Changing a nanobody against an ECF sigma factor

The target is an RNA polymerase sigma-70 factor of the ECF subfamily, from Bacillales: MSYSTQIVELAIAGNKQAFEQLLKFESEKLYKIAFLHMRNKEDALDVLQEATYKAYTSIHQLKSPAFFSTWLVKILIRTAYKELERKKKMIQLPEETILFILESNQELDPSIDLSEALAFLNVDYRNVITL

The starting binder is this nanobody, numbered sequentially like the target: EVQLQASGGGLVQAGGSLRLSCAASGSISRVLDWAWYRQSPGKERELVAKSSRGNSIVADSVKGRFTISNDAAKNTVDLQMNSLKPEDTAVYYCNALVLLSPGNWLDLDEVWGQGTQVTVSS

Co-folded model of the target and the binder:
Amino acid sequence: MSYSTQIVELAIAGNKQAFEQLLKFESEKLYKIAFLHMRNKEDALDVLQEATYKAYTSIHQLKSPAFFSTWLVKILIRTAYKELERKKKMIQLPEETILFILESNQELDPSIDLSEALAFLNVDYRNVITL
Amino acid sequence: EVQLQASGGGLVQAGGSLRLSCAASGSISRVLDWAWYRQSPGKERELVAKSSRGNSIVADSVKGRFTISNDAAKNTVDLQMNSLKPEDTAVYYCNALVLLSPGNWLDLDEVWGQGTQVTVSS
Repeated sequence: MSYSTQIVELAIAGNKQAFEQLLKFESEKLYKIAFLHMRNKEDALDVLQEATYKAYTSIHQLKSPAFFSTWLVKILIRTAYKELERKKKMIQLPEETILFILESNQELDPSIDLSEALAFLNVDYRNVITL
Repeated sequence: EVQLQASGGGLVQAGGSLRLSCAASGSISRVLDWAWYRQSPGKERELVAKSSRGNSIVADSVKGRFTISNDAAKNTVDLQMNSLKPEDTAVYYCNALVLLSPGNWLDLDEVWGQGTQVTVSS
């Protein structure tokens, strides 16, 4: 599943709906990366919420729209590292592990609900039908 | 420091082909993303193609005519441009997002190459 860079450019320019659409495509992969760092669902959801909020408030700083997905992953990993540091833990995943998740199409376990972590946006990440 | 060197530009007649190449040099663990942009006089820079490991996308205006490919072992990306039209005339720029240290996602660097002119004559 992919989106055009025009949507990224709109989000950079401040269009909230464009950013919400981008998160529909990215949030499950971000959760998986957060979970690998945090090792539990509640902390992973907290990291997802914080990282997507930081991304929303800083997307105007993104210089190359083509790199939005990787830029977003960097923000997520930075957020995870700050939380791990607060808990006095150190986890650094190999880049190949992160890249595998980014290239994977595996769906989340249906029991995992991202809605609250994304509540500051009007994102219904489960209602999109992309056949 | 990481540098990108683009090559392969030039003058070609409409309907012709060119292959652009871009090589990253310096202390690099991995190139995560590649992109080709182009800019015509008086217009804004636009994305032409991007490549992330395993996934490639081209702009609608060049779909079916341009192909992006990369070689991770050589840290290069190519843009094969076929069926060129006068409207493809532009300065083409390669752009990369590179990981400087193994596994350290906080150590990403965005690098731009110098442009290479592509001119397509009628």

None of these binders has been made or tested, so every structure and binding effect is a prediction.

The first variant changes the binder by Arg30His, Asp33Tyr, Arg53Asn and Trp105Lys, and comes out far behind in the prediction. In the starting design, our baseline, Arg30 forms salt bridges with the target's Glu95 and Glu96, Asp33 hydrogen-bonds to its Thr70, and Arg53 rests on its Leu99 and Glu103. Trp105, in the binder's CDR3 loop, covers a greasy target patch including Val73, Ile77, Ile98 and Leu99. The variant cannot be placed reliably. A charged lysine probably suits that patch poorly, though any of the changes could contribute.

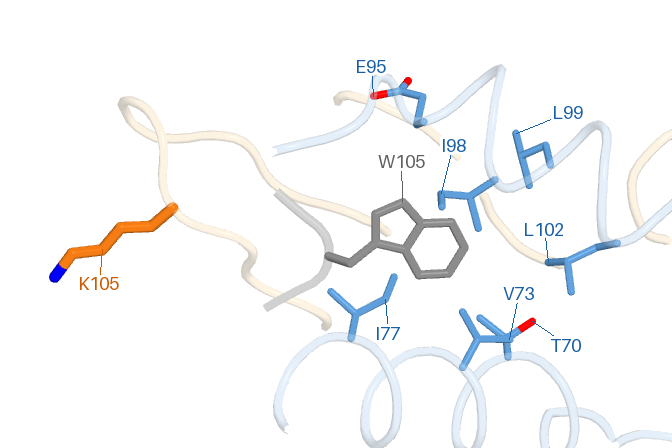
Trp105Lys is overlaid on the baseline pose, with the old side chain gray, the new one orange and target residues including Ile77, Ile98 and Leu99 blue. Here and below, any dashes link polar atoms that lie close in one sampled model; the discussion ignores those that don't recur across predictions.

Arg30Ala with Ser101Asn also falls far behind, with no dependable binding position. Alanine cannot reproduce the arginine's salt bridges or its packing against target Leu99, while Ser101 only grazes target Glu95 to begin with. Losing a positive charge beside an acidic helix is the likelier cause, although it is not tested alone.

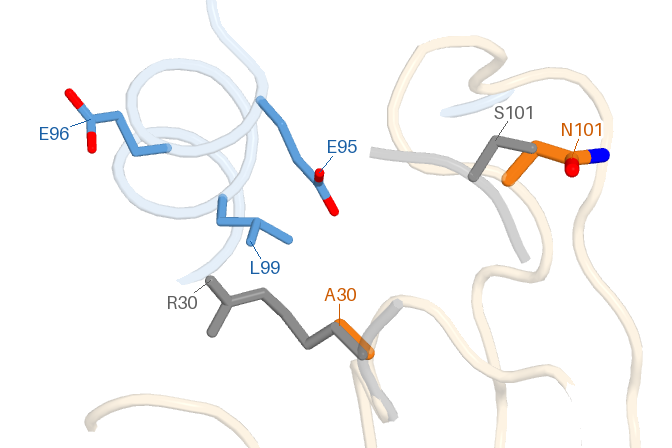
Arg30Ala and Ser101Asn are shown with target Glu95, Glu96 and Leu99.

Combining Ala35Ile, Asn55Ala, Asn95Asp and Gly103Leu puts the design far behind the baseline. The binder's Ala35 and Asn95 both lie against target Phe67, and Asn95 hydrogen-bonds to target Ser64. Gly103 bonds through its backbone to target Gln92 and Glu95, while Asn55 has no stable partner. The new arrangement is uncertain, but added bulk and charge may be hard to fit around the phenylalanine ring.

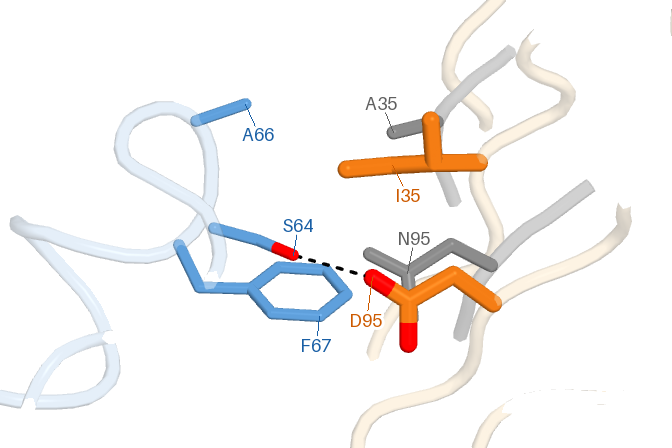
Asn95Asp and Ala35Ile appear beside target Ser64, Ala66 and Phe67.

With Ser29Asn and Asn104Ser, the binder comes out behind in the prediction. Asn29, in CDR1, turns a glancing contact with target Glu95 into a hydrogen bond, and position 104 stays marginal. However, binder Arg30 stops packing against Glu95, and Gly103 loses its backbone bond to target Gln92. The new bond apparently does not repay the losses around it.

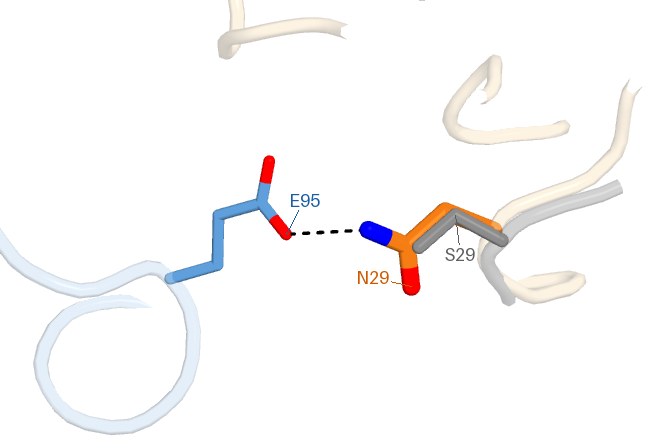
Ser29Asn is shown with target Glu95.

Two CDR2 changes, Lys50Leu and Ile57Leu, leave the variant far behind. Lys50 lies against target Ala66 and hydrogen-bonds to its backbone, whereas Ile57 only brushes target Ser2. The prediction finds no convincing placement. A leucine side chain cannot make the lysine's bond, but the lost charge or altered shape could matter just as much.

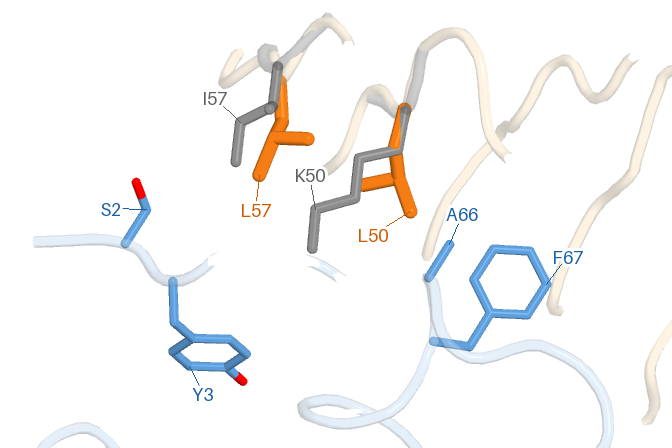
Lys50Leu and Ile57Leu are overlaid on the baseline pose near target Ser2, Tyr3, Ala66 and Phe67.

Ser52Asn and Gly54Arg, also in CDR2, come out ahead and become part of the baseline. Neither old residue does much at the interface. Now Arg54 lies against target Glu103 and forms a salt bridge with it, and Asn52 touches it lightly. Binder Arg53 gains a salt bridge to target Glu96, and Asn55 a bond to the Glu103 backbone. More positive charge plausibly suits this acidic stretch. Binder Lys50 loses its bond to Ala66, so that bond alone seems dispensable.

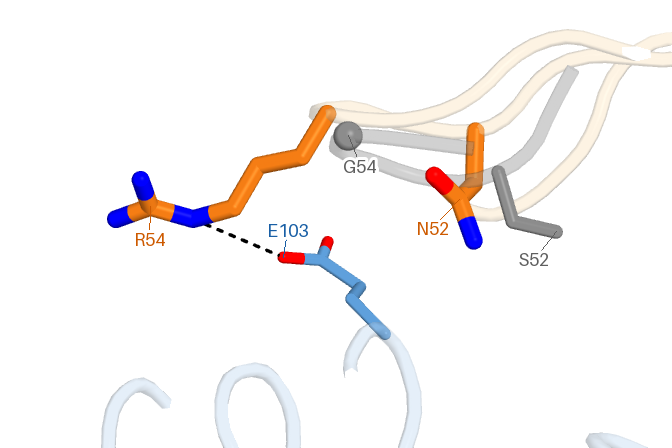
Gly54Arg and Ser52Asn are shown with target Glu103.

A variant carrying Arg53Trp, Ala96Lys, Gly103Tyr and Leu106Met lands far behind the new baseline. It gives up Arg53's salt bridges, puts a charge near target Phe67, replaces a flexible glycine with a large ring, and alters the leucine resting on target Arg78 and Tyr81. Without a trustworthy structure, these possible costs cannot be separated.

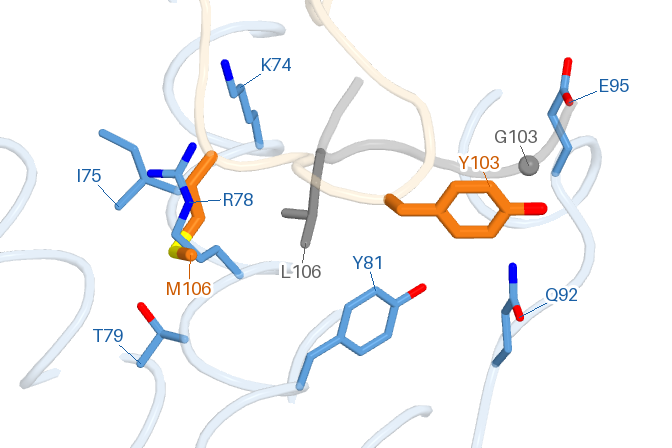
Leu106Met and Gly103Tyr are overlaid on the baseline pose near target Arg78, Tyr81, Gln92 and Glu95.

The CDR3 pair Leu99Val and Glu110Ile comes out far behind too, and its placement is unresolved. In the baseline, binder Leu99 leans on target Glu95, while Glu110 meets target Phe67 and hydrogen-bonds to the Ser64 backbone. Valine has less reach, and isoleucine has no polar group for that bond, so both sites may suffer.

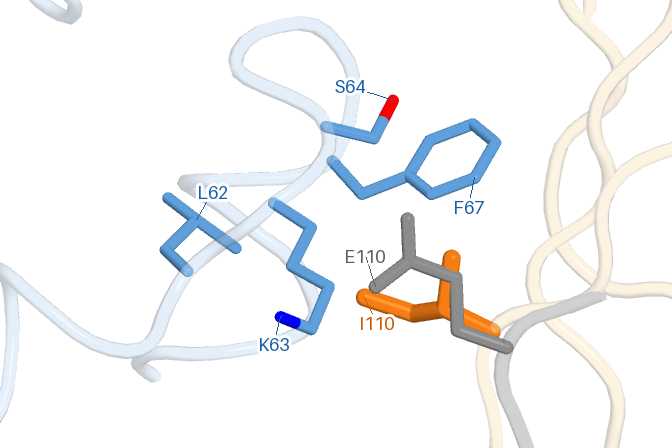
Glu110Ile is overlaid on the baseline pose beside target Lys63, Ser64 and Phe67.

For Arg54Lys, Leu99Phe, Leu106Ile and Glu110Phe, the prediction is again far behind the baseline. Lysine keeps the charge facing target Glu103, but binder position 110 again loses its acid, and the side chains facing target Glu95, Arg78 and Tyr81 change shape. No clear binding arrangement emerges to show which matters most.

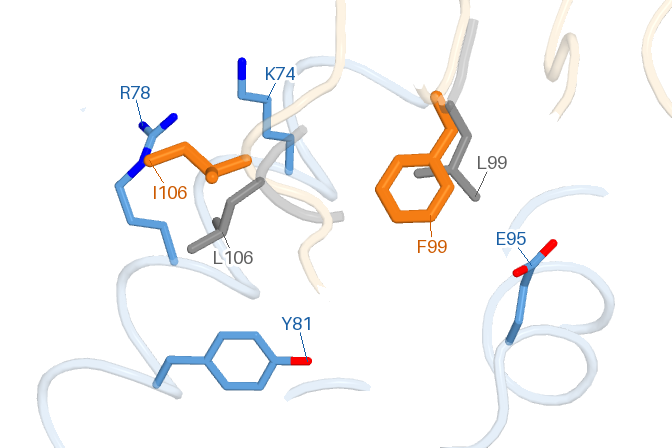
Leu106Ile and Leu99Phe are overlaid on the baseline pose with target Arg78, Tyr81 and Glu95.

Arg54Lys, Ile57Asn, Asn95Lys and Leu108Tyr together fall far behind. A long, charged lysine replaces the compact asparagine at target Ser64 and Phe67, and a bulky ring replaces the leucine against target Lys74. Crowding is a reasonable guess, though the modelled complex is too uncertain to confirm it.

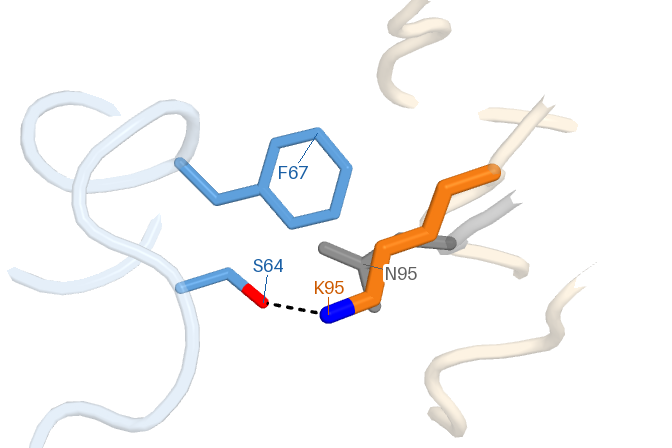
Asn95Lys is shown with target Ser64 and Phe67.

Asn55Ser, Ile57Asn, Trp105Leu and Leu108Thr together come out ahead, and all are carried forward. Leu105 still covers target Ile77, Ile98 and Leu99, so this patch does not seem to require tryptophan. Thr108 keeps the packing against target Lys74 and adds a hydrogen bond, as a small hydroxyl-bearing side chain can. Ser55 loses the bond to the target's Glu103 backbone, but binder Asn52 gains one, and Asn57 only skims the target's N-terminus. Binder Arg30 also trades its salt bridge with Glu95 for one with Glu103. The gain belongs to the whole set.

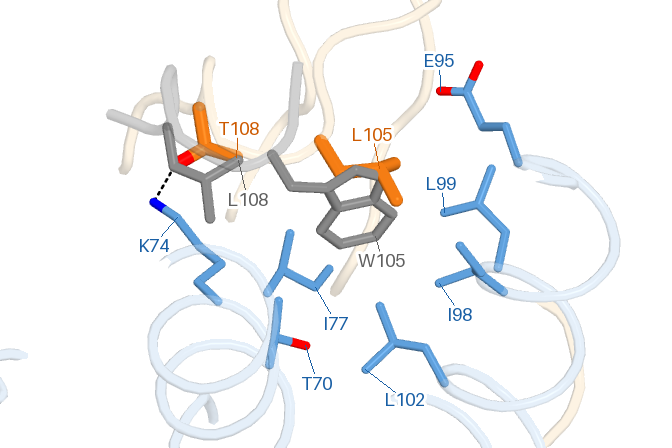
Trp105Leu and Leu108Thr appear with target Lys74, Ile77, Ile98 and Leu99.

With Arg30Glu, Leu32Gly, Leu99Ile and Leu105Ile, the design drops far behind this baseline. Glu30 loses the salt bridges to target Glu96 and Glu103, which probably repel it. Binder Gly32 and Ile99 lose the light contacts of their predecessors, and Ile105 merely skirts the patch that leucine covers. Isoleucine branches closer to the backbone, which may spoil the fit despite its similar greasiness.

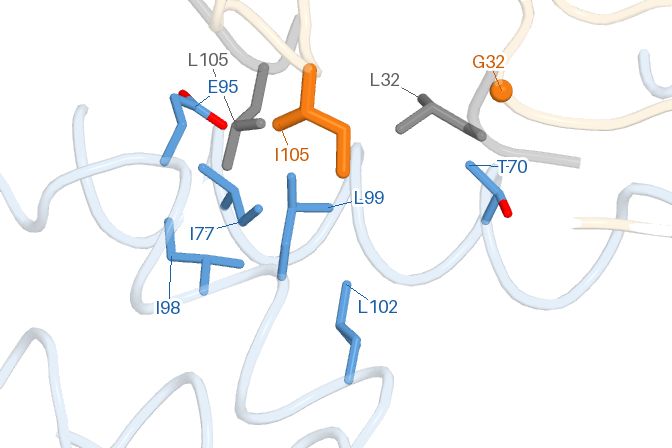
Leu105Ile and Leu32Gly are shown with target Thr70, Ile77, Leu99 and Leu102.

Next come Asp33Asn, Lys50Asn, Arg54Asn and Gly103Ala, which finish far behind in the prediction. Asn33 preserves the contacts with target Phe67 and Thr70. The shorter Asn50 hardly reaches target Ala66, Asn54 gives up packing on target Phe100 and Glu103, and Ala103 loses the backbone bond to target Glu95. The whole binder shifts, perhaps partly because CDR2 has shed two long, positive side chains.

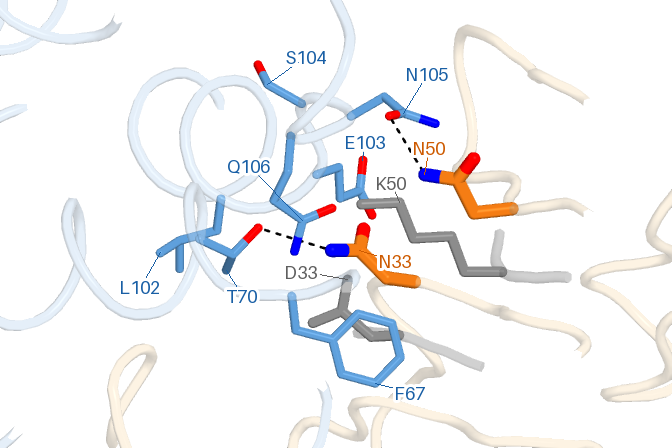
Asp33Asn and Lys50Asn appear with target Phe67, Thr70, Glu103 and Asn105.

Ser29Tyr, Asp33Gly, Arg53Asn and Glu110Asp move the design ahead, making it the baseline. Tyr29 reaches target Glu95 with both packing and a hydrogen bond, where serine has no lasting contact. Asn53 adds a hydrogen bond to target Glu103. Asp110 leaves target Phe67 to lie against Lys63 and bond to the Ser64 backbone. Gly33 gives up the bond to target Thr70 and most contact with Phe67, losses that the combination evidently absorbs. Arg53Asn also appears in the first variant, a reminder that a group's result says little about each member.

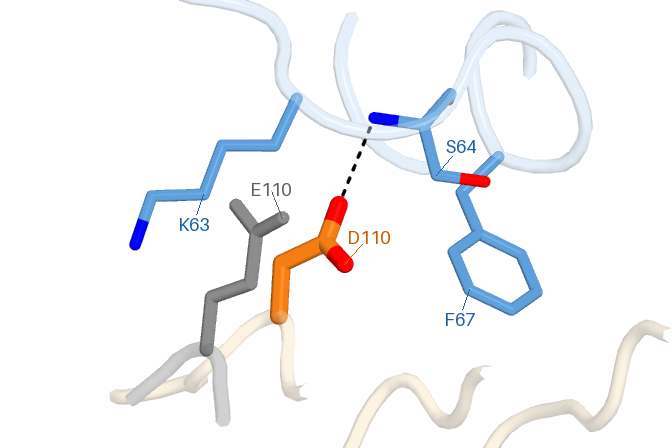
Glu110Asp is shown with target Lys63, Ser64 and Phe67.

Tyr29Asn with Leu32Phe comes out behind. Phe32 keeps the leucine's contacts with target Leu102 and Glu103 and adds the target's Leu99, but Asn29 loses hold of target Glu95. Binder Asn52, Asn53 and Arg54 also stop packing against Glu103. The cost may lie in the missing tyrosine, in the larger ring disturbing CDR2, or in both.

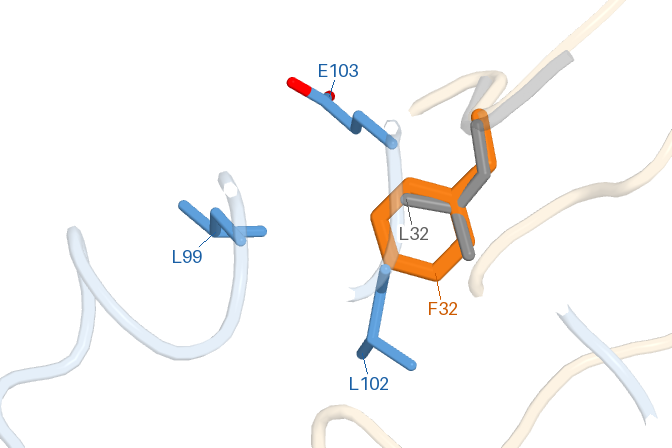
Leu32Phe appears beside target Leu99, Leu102 and Glu103.

The set Tyr29Ser, Leu105Trp, Thr108Trp and Asp110Glu ends up far behind the baseline. Both tryptophans spread widely over the target's helices, and Glu110 bonds to the backbone of target Lys63 and Ser64. Yet Ser29 lets go of target Glu95, position 108 loses its hydrogen bond to target Lys74, and binder Leu32, Asn53 and Leu106 each lose some packing. The large rings may gain their contacts at the expense of the surrounding fit.

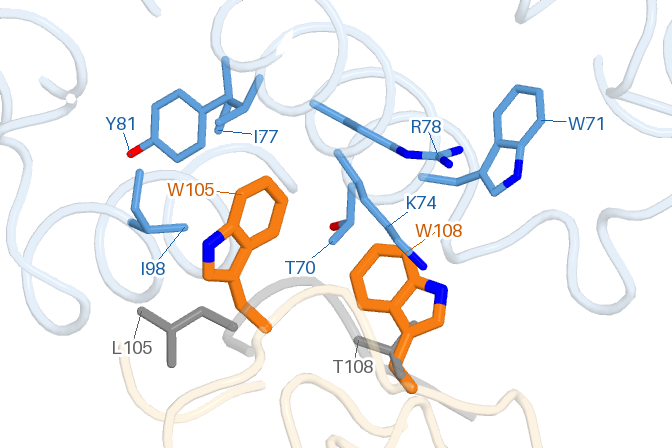
Leu105Trp and Thr108Trp are shown with target Trp71, Lys74, Ile77 and Tyr81.

The best design overall carries Ser29Tyr, Asp33Gly, Ser52Asn, Arg53Asn, Gly54Arg, Asn55Ser, Ile57Asn, Trp105Leu, Leu108Thr and Glu110Asp. It comes out far ahead of the start in the prediction, with a confidently modelled interface.

Its sequence is: EVQLQASGGGLVQAGGSLRLSCAASGSIYRVLGWAWYRQSPGKERELVAKSNNRSSNVADSVKGRFTISNDAAKNTVDLQMNSLKPEDTAVYYCNALVLLSPGNLLDTDDVWGQGTQVTVSS

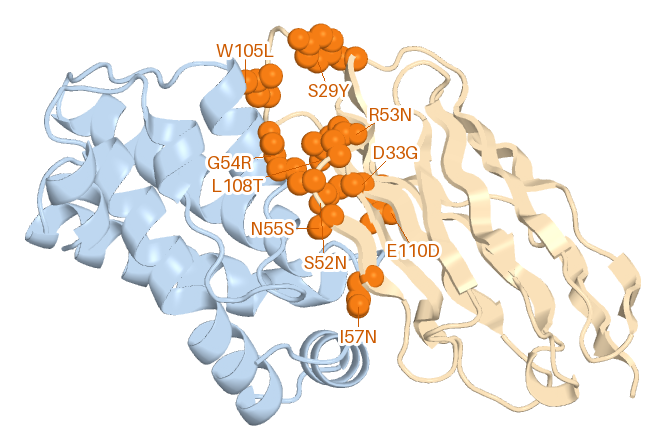
The final complex shows the target in pale blue and the binder in pale orange, with side chains that differ from the start as orange spheres.

The predictions favor a binder that meets the target's acidic helix with positive charges and hydrogen-bonding groups. Binder Arg30 and Arg54 form salt bridges with target Glu103, Asn52 and Asn53 hydrogen-bond to it, and Tyr29 reaches target Glu95. For packing, they favor leucines: binder position 32 against target Leu102, 105 against Ile98, and 106 against Ile77, Arg78 and Tyr81. A small polar threonine at 108 suits target Lys74.

Along the target loop from Lys63 to Phe67, the favored design keeps binder Tyr37 and Asn95 for hydrogen bonds, Leu47, Leu97 and Trp112 for packing, and an acid at 110. The predictions disfavor variants that remove the positive charge at binder positions 30 or 50, put a charge at 95 or 105, enlarge Gly103, place a large ring at 108, or make 110 hydrophobic. Because every change arrives with others, each of these preferences is an inference from combinations.